# Reading a minibinder interface one edit at a time

The target is a bacterial transcription activator effector binding domain-containing protein from Gammaproteobacteria.

Target sequence: MELKTTHVGKVLTIERYLSIPEVGPESIVCCAKAYDTAKSLGLSIEGPWHFISFGIPRDTKTQFQVKFCLPVSGTSNELQSQDIKFEFLGPFYCASRNFQGNLNQLFELGYKPLVEEINNLNSTYTGESREVYHAWEGPESESNIVEIQFGLFRE

Starting binder sequence: MKKFFDLFDGEGENDYPPFWSLFNLVAYRLRKRGIDDPTEEEIEEEFEEVVEEYIDVLEGLLDNYEERR

Modelled complex:
């Protein structure tokens, strides 16, 4: 676990309100749309995808806010879409863990150790979580790198 | 008609990004069970198991968040 403040900066963002089962299929659509928009506007992609969630529920029906964010550079471009916008992702204090390897171990070697360490710190979760896709080669690859981040209140 | 695993066939030949980790995990688990052409019911059943595990792993964190107010 690493405690840090991230500074992602300018992103293209698509926002959705989704239940947990809807996030997967919708992420495909949203990421393709954001990527295609970045290319059509001549933007440079400056970093990995950030999937940001607010208030993840304990059930499969409650909808929560999800943002699909693509870091970009290139200023002064105007978006003509109501669905995609520029956003500035400012300081984000979080507990972080990088997961690399086979996705079957995502919970045991990624999420579970991170949640346990946070609970041992007596830290308060803000309700904002992120997955940062540093390297992605497909569901069966052992070379995927996903960083899990949980937002914390300082102190 | 696209098959389920065709959704994940984007390596090297297109600029499409990854998609949500848990959705990829469903694909992984179905493949490990030897289900190469899953039905909608098989996909939904596996997804329900993955989501249940996800919620369970987050339980302590979600309790912390809800108690804060």
């Amino acid at each position: 676990m690493e405690l840090k403040t991230t500074h992602v900066g300018k992103v293209l963002t698509i926002e959705r309100y989704l239940s947990i089962p809807e996030v997967g299929p919708e992420s495909i659509v949203c990421c393709a749309k954001a990527y295609d928009t970045a290319k059509s506007l001549g933007l440079s992609i400056e970093g990995p995808w950030h999937f940001i969630s607010f208030g993840i529920p304990r059930d499969t029906k409650t909808q929560f806010q999800v943002k699909f964010c693509l870091p970009v550079s290139g200023t002064s471009n105007e978006l003509q879409s109501q669905d995609i916008k520029f956003e500035f992702l400012g300081p984000f204090y979080c507990a972080s863990r990088n997961f690399q390897g086979n996705l079957n171990q995502l919970f045991e070697l990624g999420y579970k150790p991170l949640v346990e360490e946070i609970n041992n710190l007596n830290s308060t979760y803000t309700g904002e979580s992120r997955e940062v896709y540093h390297a992605w080669e497909g569901p069966e690859s052992e070379s995927n790198i996903v960083e899990i981040q949980f937002g914390l209140f300082r102190e | 008609m696209k098959k389920f695993f065709d959704l994940f066939d984007g390596e090297g030949e297109n600029d499409y990004p990854p998609f949500w980790s848990l959705f990829n995990l469903v694909a992984y688990r179905l493949r490990k069970r030897g289900i190469d052409d899953p039905t909608e019911e098989e996909i939904e059943e596996e997804f329900e198991e993955v989501v249940e595990e996800y919620i369970d792993v987050l339980e302590g964190l979600l309790d912390n968040y809800e108690e804060r107010r």

Nothing here is measured in a lab: the structures and the effect of each edit are computed predictions.

## Design 1: F8N

What happens to predicted binding with F8N is that it goes down. Phe8, in the binder's first helix, rests against target Pro139. Asn8 makes no lasting contact, and binder Asn24 also leaves that proline. A small amide is probably a poor substitute for an aromatic face against the proline ring. The starting design remains the running best.

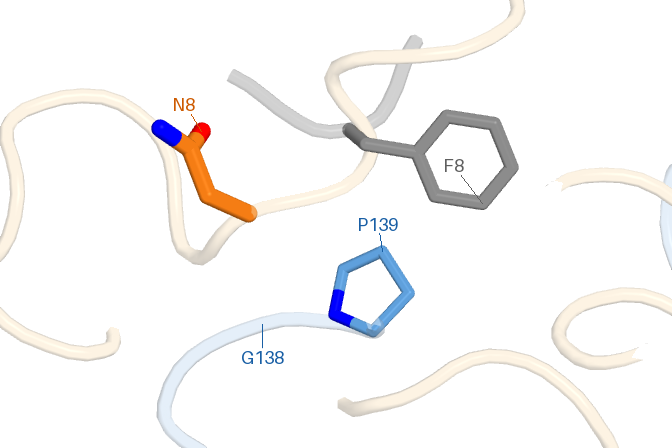
F8N beside target Gly138 and Pro139, with the old side chain gray, the new one orange and target residues blue. Dashes in these pictures mark polar contacts in a single prediction; a bond that most other predictions lack is treated as absent in the text.

## Design 2: R68E

With R68E, the binder is expected to bind about as tightly as before. Near the end of the third helix, arginine and glutamate both lie against target Thr124, which suggests that charge matters little to this contact. The edit is not kept.

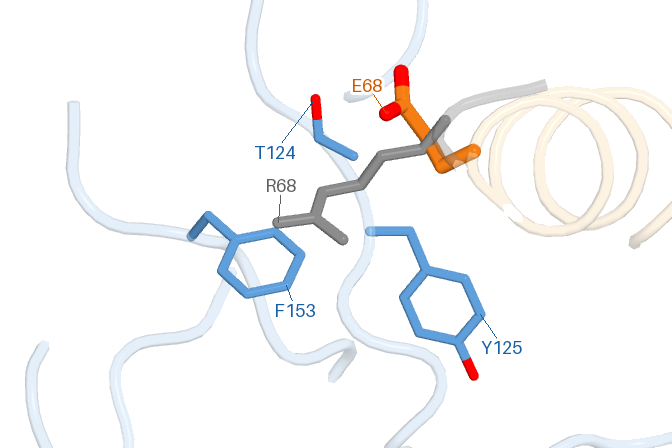
R68E with target Thr124, Tyr125 and Phe153.

## Design 3: Y65D

When Y65D is modeled, the complex is destabilized. Tyr65, in the third helix, covers the target loop of Tyr125, Thr126 and Gly127, while Asp65 finds no stable partner. A short, charged side chain apparently cannot replace the broad ring, so Tyr65 stays.

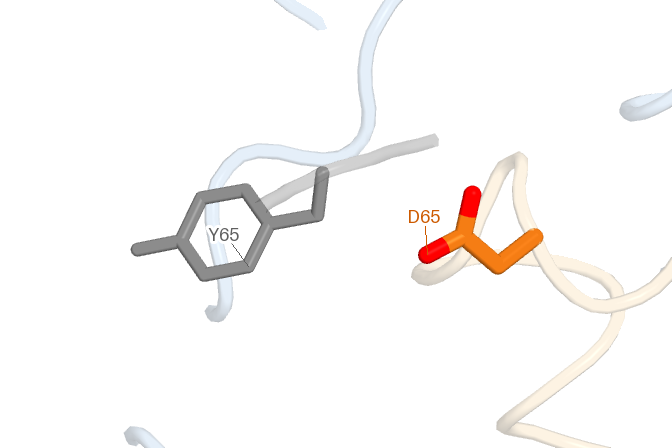
Y65D, with the old binder laid onto the new pose and no target residue near enough to draw.

## Design 4: N64S

For N64S, the predicted consequence is that binding worsens. Asn64, also in the third helix, hydrogen-bonds to the backbone of target Tyr125. Ser64 only grazes target Thr124. Serine is still polar, but it seems too short to make the same bond, and the edit is dropped.

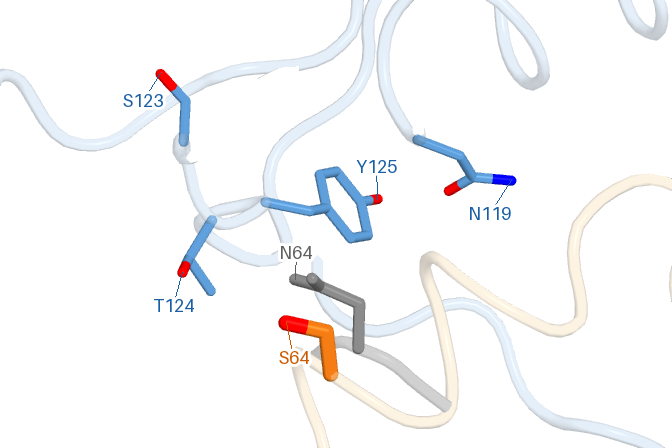
N64S with target Asn119, Ser123, Thr124 and Tyr125.

## Design 5: Y54K

The calculations indicate that Y54K disfavors complex formation. From the middle of the third helix, Tyr54 touches target Ile20, Ile56, Phe107 and Tyr111. Lys54 retains only Phe107, and other contacts shift. A thin, charged chain probably fills this hydrophobic patch poorly. The starting design is still the running best.

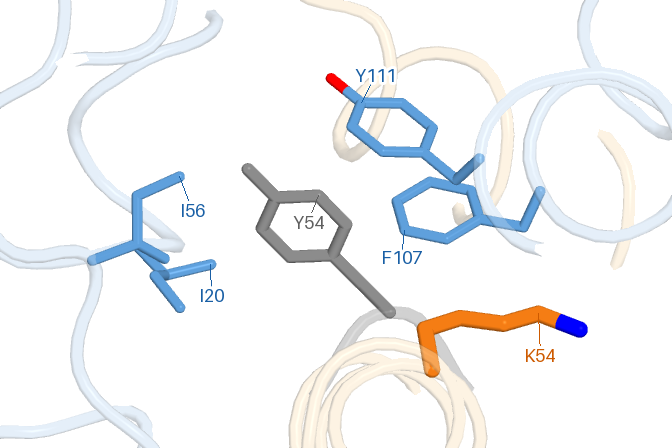
Y54K among target Ile20, Ile56, Phe107 and Tyr111.

## Design 6: D15K

With D15K, predicted binding goes up. Asp15, in the loop after the first helix, touches and hydrogen-bonds to target Tyr35, whereas Lys15 has no persistent contact. The gain may instead come from the loop resettling. Binder Pro17 and Pro18 leave target Trp49, Pro18 meets target Ile28, and binder Phe19 gains contact with target Cys31 and a backbone hydrogen bond to target Ser27. This design becomes the running best.

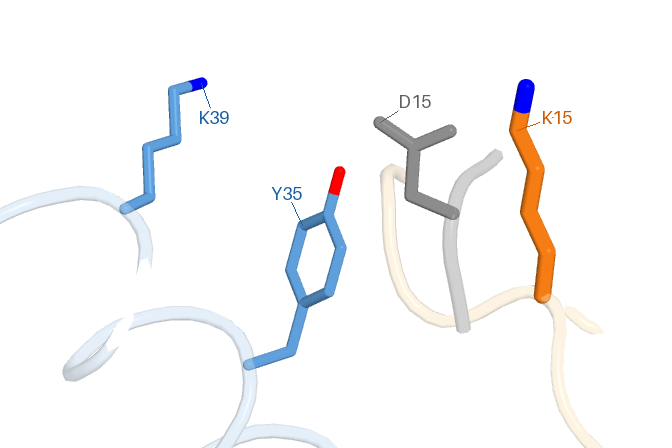
D15K with target Tyr35 and Lys39.

## Design 7: S21P

With S21P, the binder is expected to bind far less tightly. Ser21, at the start of the second helix, makes backbone hydrogen bonds with target Glu131 and Tyr133, plus a side-chain bond to Glu131. Pro21 touches target Leu106 and Glu131 but makes none of these bonds. Proline has neither a hydroxyl nor a backbone NH, which probably explains the large loss. Ser21 stays.

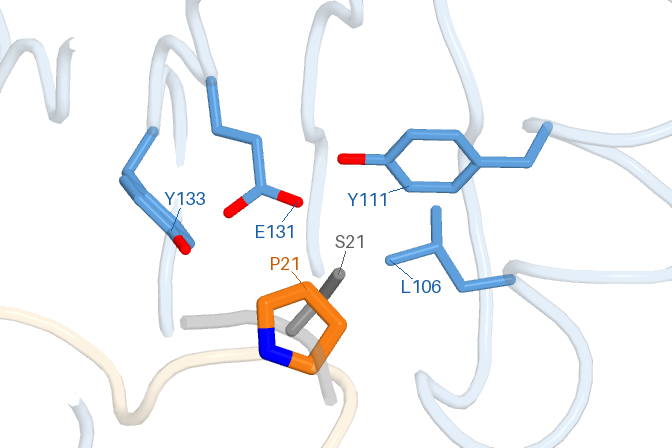
S21P with target Leu106, Tyr111, Glu131 and Tyr133.

## Design 8: P18L

Modeling P18L gives a less stable complex. Either residue at this loop position touches target Ile28, but with leucine, neighboring binder Phe19 loses target Cys31, Trp49 and Tyr133. Proline's rigidity may help position the loop. The edit is discarded.

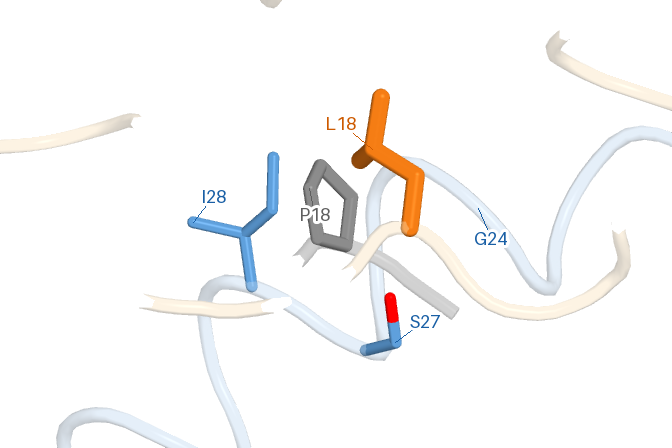
P18L with target Gly24, Ser27 and Ile28.

## Design 9: Y54P

For Y54P, the prediction is that binding worsens sharply. Like lysine earlier, proline keeps target Phe107 but loses Ile56 and Tyr111, and the binder's loop contacts also rearrange. Both results suggest that the large ring matters. Proline may additionally distort the third helix, which would account for its heavier cost. Tyr54 stays.

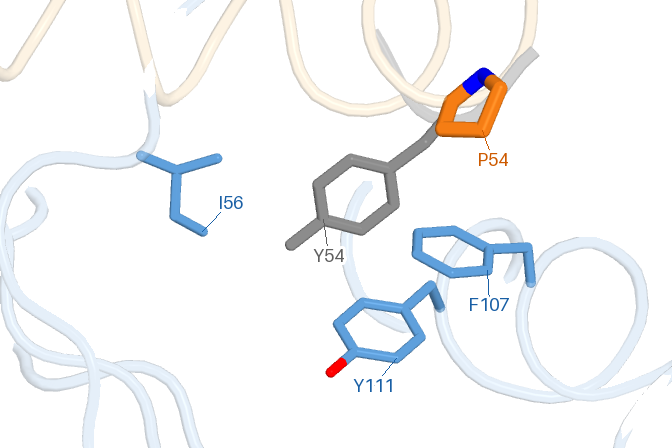
Y54P with target Ile56, Phe107 and Tyr111.

## Design 10: F47Y

The calculations indicate that F47Y favors complex formation. Both rings sit in the third helix against target Ile20 and Pro21, and binder residue 19 loses its backbone bond to target Ser27. The added hydroxyl makes no identified hydrogen bond, so the contacts do not explain the gain. The running best now carries D15K and F47Y.

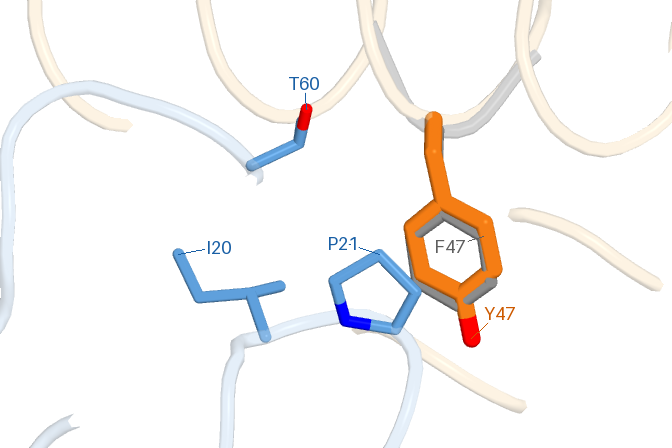
F47Y with target Ile20, Pro21 and Thr60.

## Design 11: V51I

What happens to predicted binding with V51I is that it falls steeply. Val51, in the third helix, fits against target Ile20, Asp59 and Thr60. Ile51 keeps these and adds target Arg58, but binder Glu48 gives up target Thr60 to binder Glu44, and binder Tyr54 loses target Tyr111. The extra carbon may crowd a snug site and shift the helix. Val51 is retained.

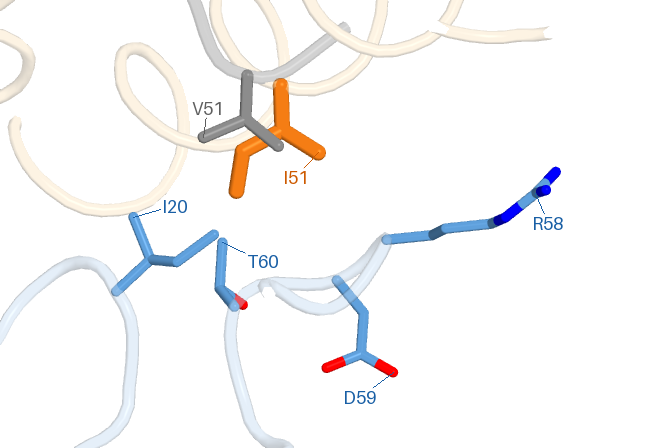
V51I with target Ile20, Arg58, Asp59 and Thr60.

## Design 12: E13K

With E13K, the binder is expected to bind less tightly. Loop residue Glu13 lies against target Tyr35, while Lys13 makes no lasting contact, and binder Phe19 loses target Trp136. An acid-to-lysine swap was favorable two positions away, so added positive charge alone is unlikely to explain both results. The edit is not kept.

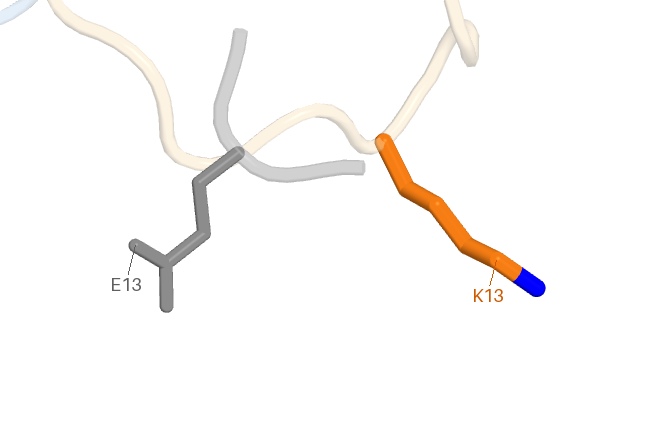
E13K, with the old binder laid onto the new pose and no target residue within drawing range.

## Design 13: E66Q

When E66Q is modeled, the stability of the complex is essentially unaffected. Late in the third helix, the salt bridge from Glu66 to target Arg58 becomes a hydrogen bond from Gln66. A neutral polar partner seems to suffice. The running best is unchanged.

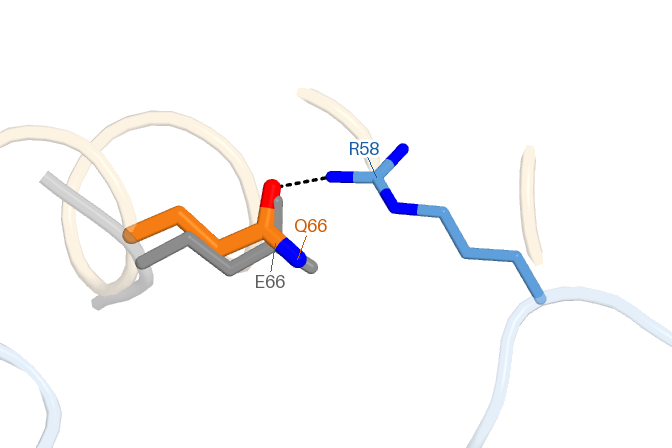
E66Q beside target Arg58.

## Design 14: I55F

The computed consequence of I55F is weaker binding. Ile55, in the third helix, touches target Arg58, and Phe55 additionally reaches target Ile20, Ile56 and Pro57. Binder Glu48 loses its hydrogen bond to target Thr60. As at position 51, extra bulk may disturb the fit despite adding contacts. Ile55 stays.

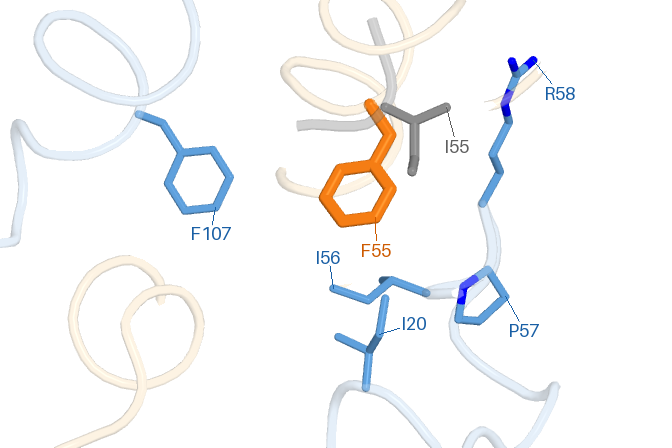
I55F with target Ile20, Ile56, Pro57, Arg58 and Phe107.

## Design 15: L62N

The calculations indicate that L62N strongly disfavors complex formation. Leu62, further along the same helix, lies against target Arg58. Asn62 hardly reaches it, and binder Leu61 loses target Ile118. Arginine's carbon chain offers a nonpolar surface that leucine probably covers better, and asparagine is also less suited to helices. The edit is dropped.

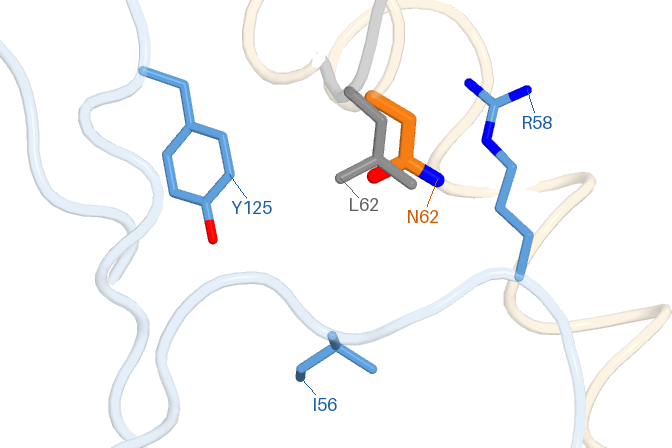
L62N with target Ile56, Arg58 and Tyr125.

## Design 16: F19R

With F19R, predicted binding goes up. In the loop, Phe19 touches target Trp136. Arg19 keeps that contact and adds target Ile28, which binder Asn14 now meets too. Arginine's long chain may span the two residues, with its charge possibly favoring the tryptophan ring. Although binder Tyr54 loses target Tyr111, this design becomes the running best.

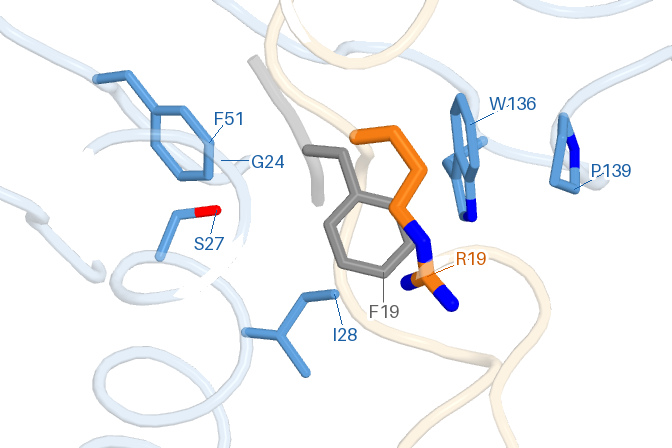
F19R with target Gly24, Ser27, Ile28, Phe51, Trp136 and Pro139.

## Design 17: F23T

With F23T, the binder is expected to bind less tightly. Phe23, in the second helix, covers target Gly24, Pro25 and Ile28. Thr23 touches only Gly24, hydrogen-bonding to its backbone, and binder Leu7, Phe8 and Asn14 lose contacts as well. The new bond apparently cannot repay the lost nonpolar surface. Phe23 stays.

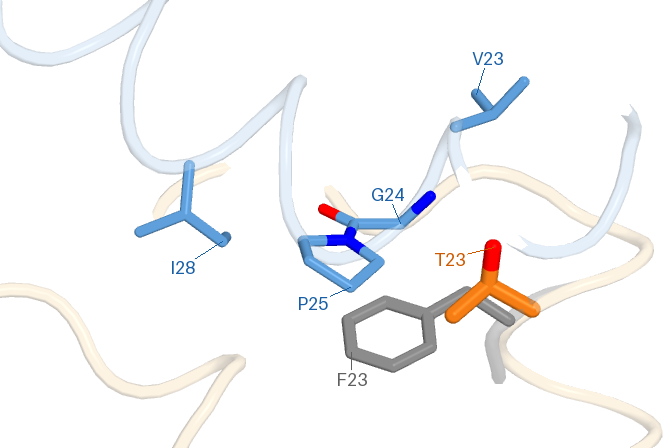
F23T with target Val23, Gly24, Pro25 and Ile28.

## What this target wants from a binder

The best design overall is Design 16, carrying D15K, F47Y and F19R. It is predicted to bind far better than the starting design, with a confidently modeled interface.

Final binder sequence: MKKFFDLFDGEGENKYPPRWSLFNLVAYRLRKRGIDDPTEEEIEEEYEEVVEEYIDVLEGLLDNYEERR

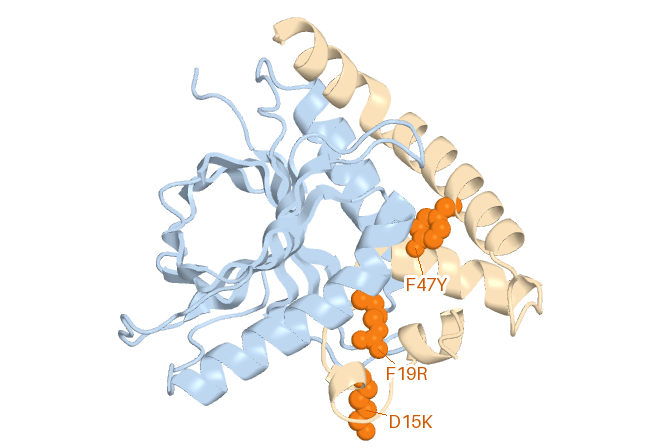
The final complex, with the target pale blue, the binder pale orange and the side chains that differ from the start as orange spheres.

The predictions favor aromatic rings at several binder positions: Phe8 against target Pro139, Phe23 over target Gly24, Pro25 and Ile28, Tyr47 by target Ile20 and Pro21, Tyr54 at target Ile56 and Phe107, and Tyr65 along target residues 125 to 127. Binder Trp20, Leu58 and Leu61 also make extensive hydrophobic contacts, but were not varied.

Around target Arg58 and Thr60, the predictions favor aliphatic side chains of the existing size: Val51, Ile55 and Leu62. Among polar binder residues, they favor Ser21 bonding to target Glu131, and Asn64 reaching target Thr124 or Tyr125. In the binder's loop, they prefer Glu13, Lys15, a rigid Pro18, and Arg19 against target Ile28 and Trp136. Binder positions 66 and 68 each tolerate the change in charge tried there.

The edits to avoid, by these predictions, are proline at binder positions 21 and 54, extra bulk at 51 and 55, and small polar replacements for the rings at 8, 23 and 65 or the leucine at 62.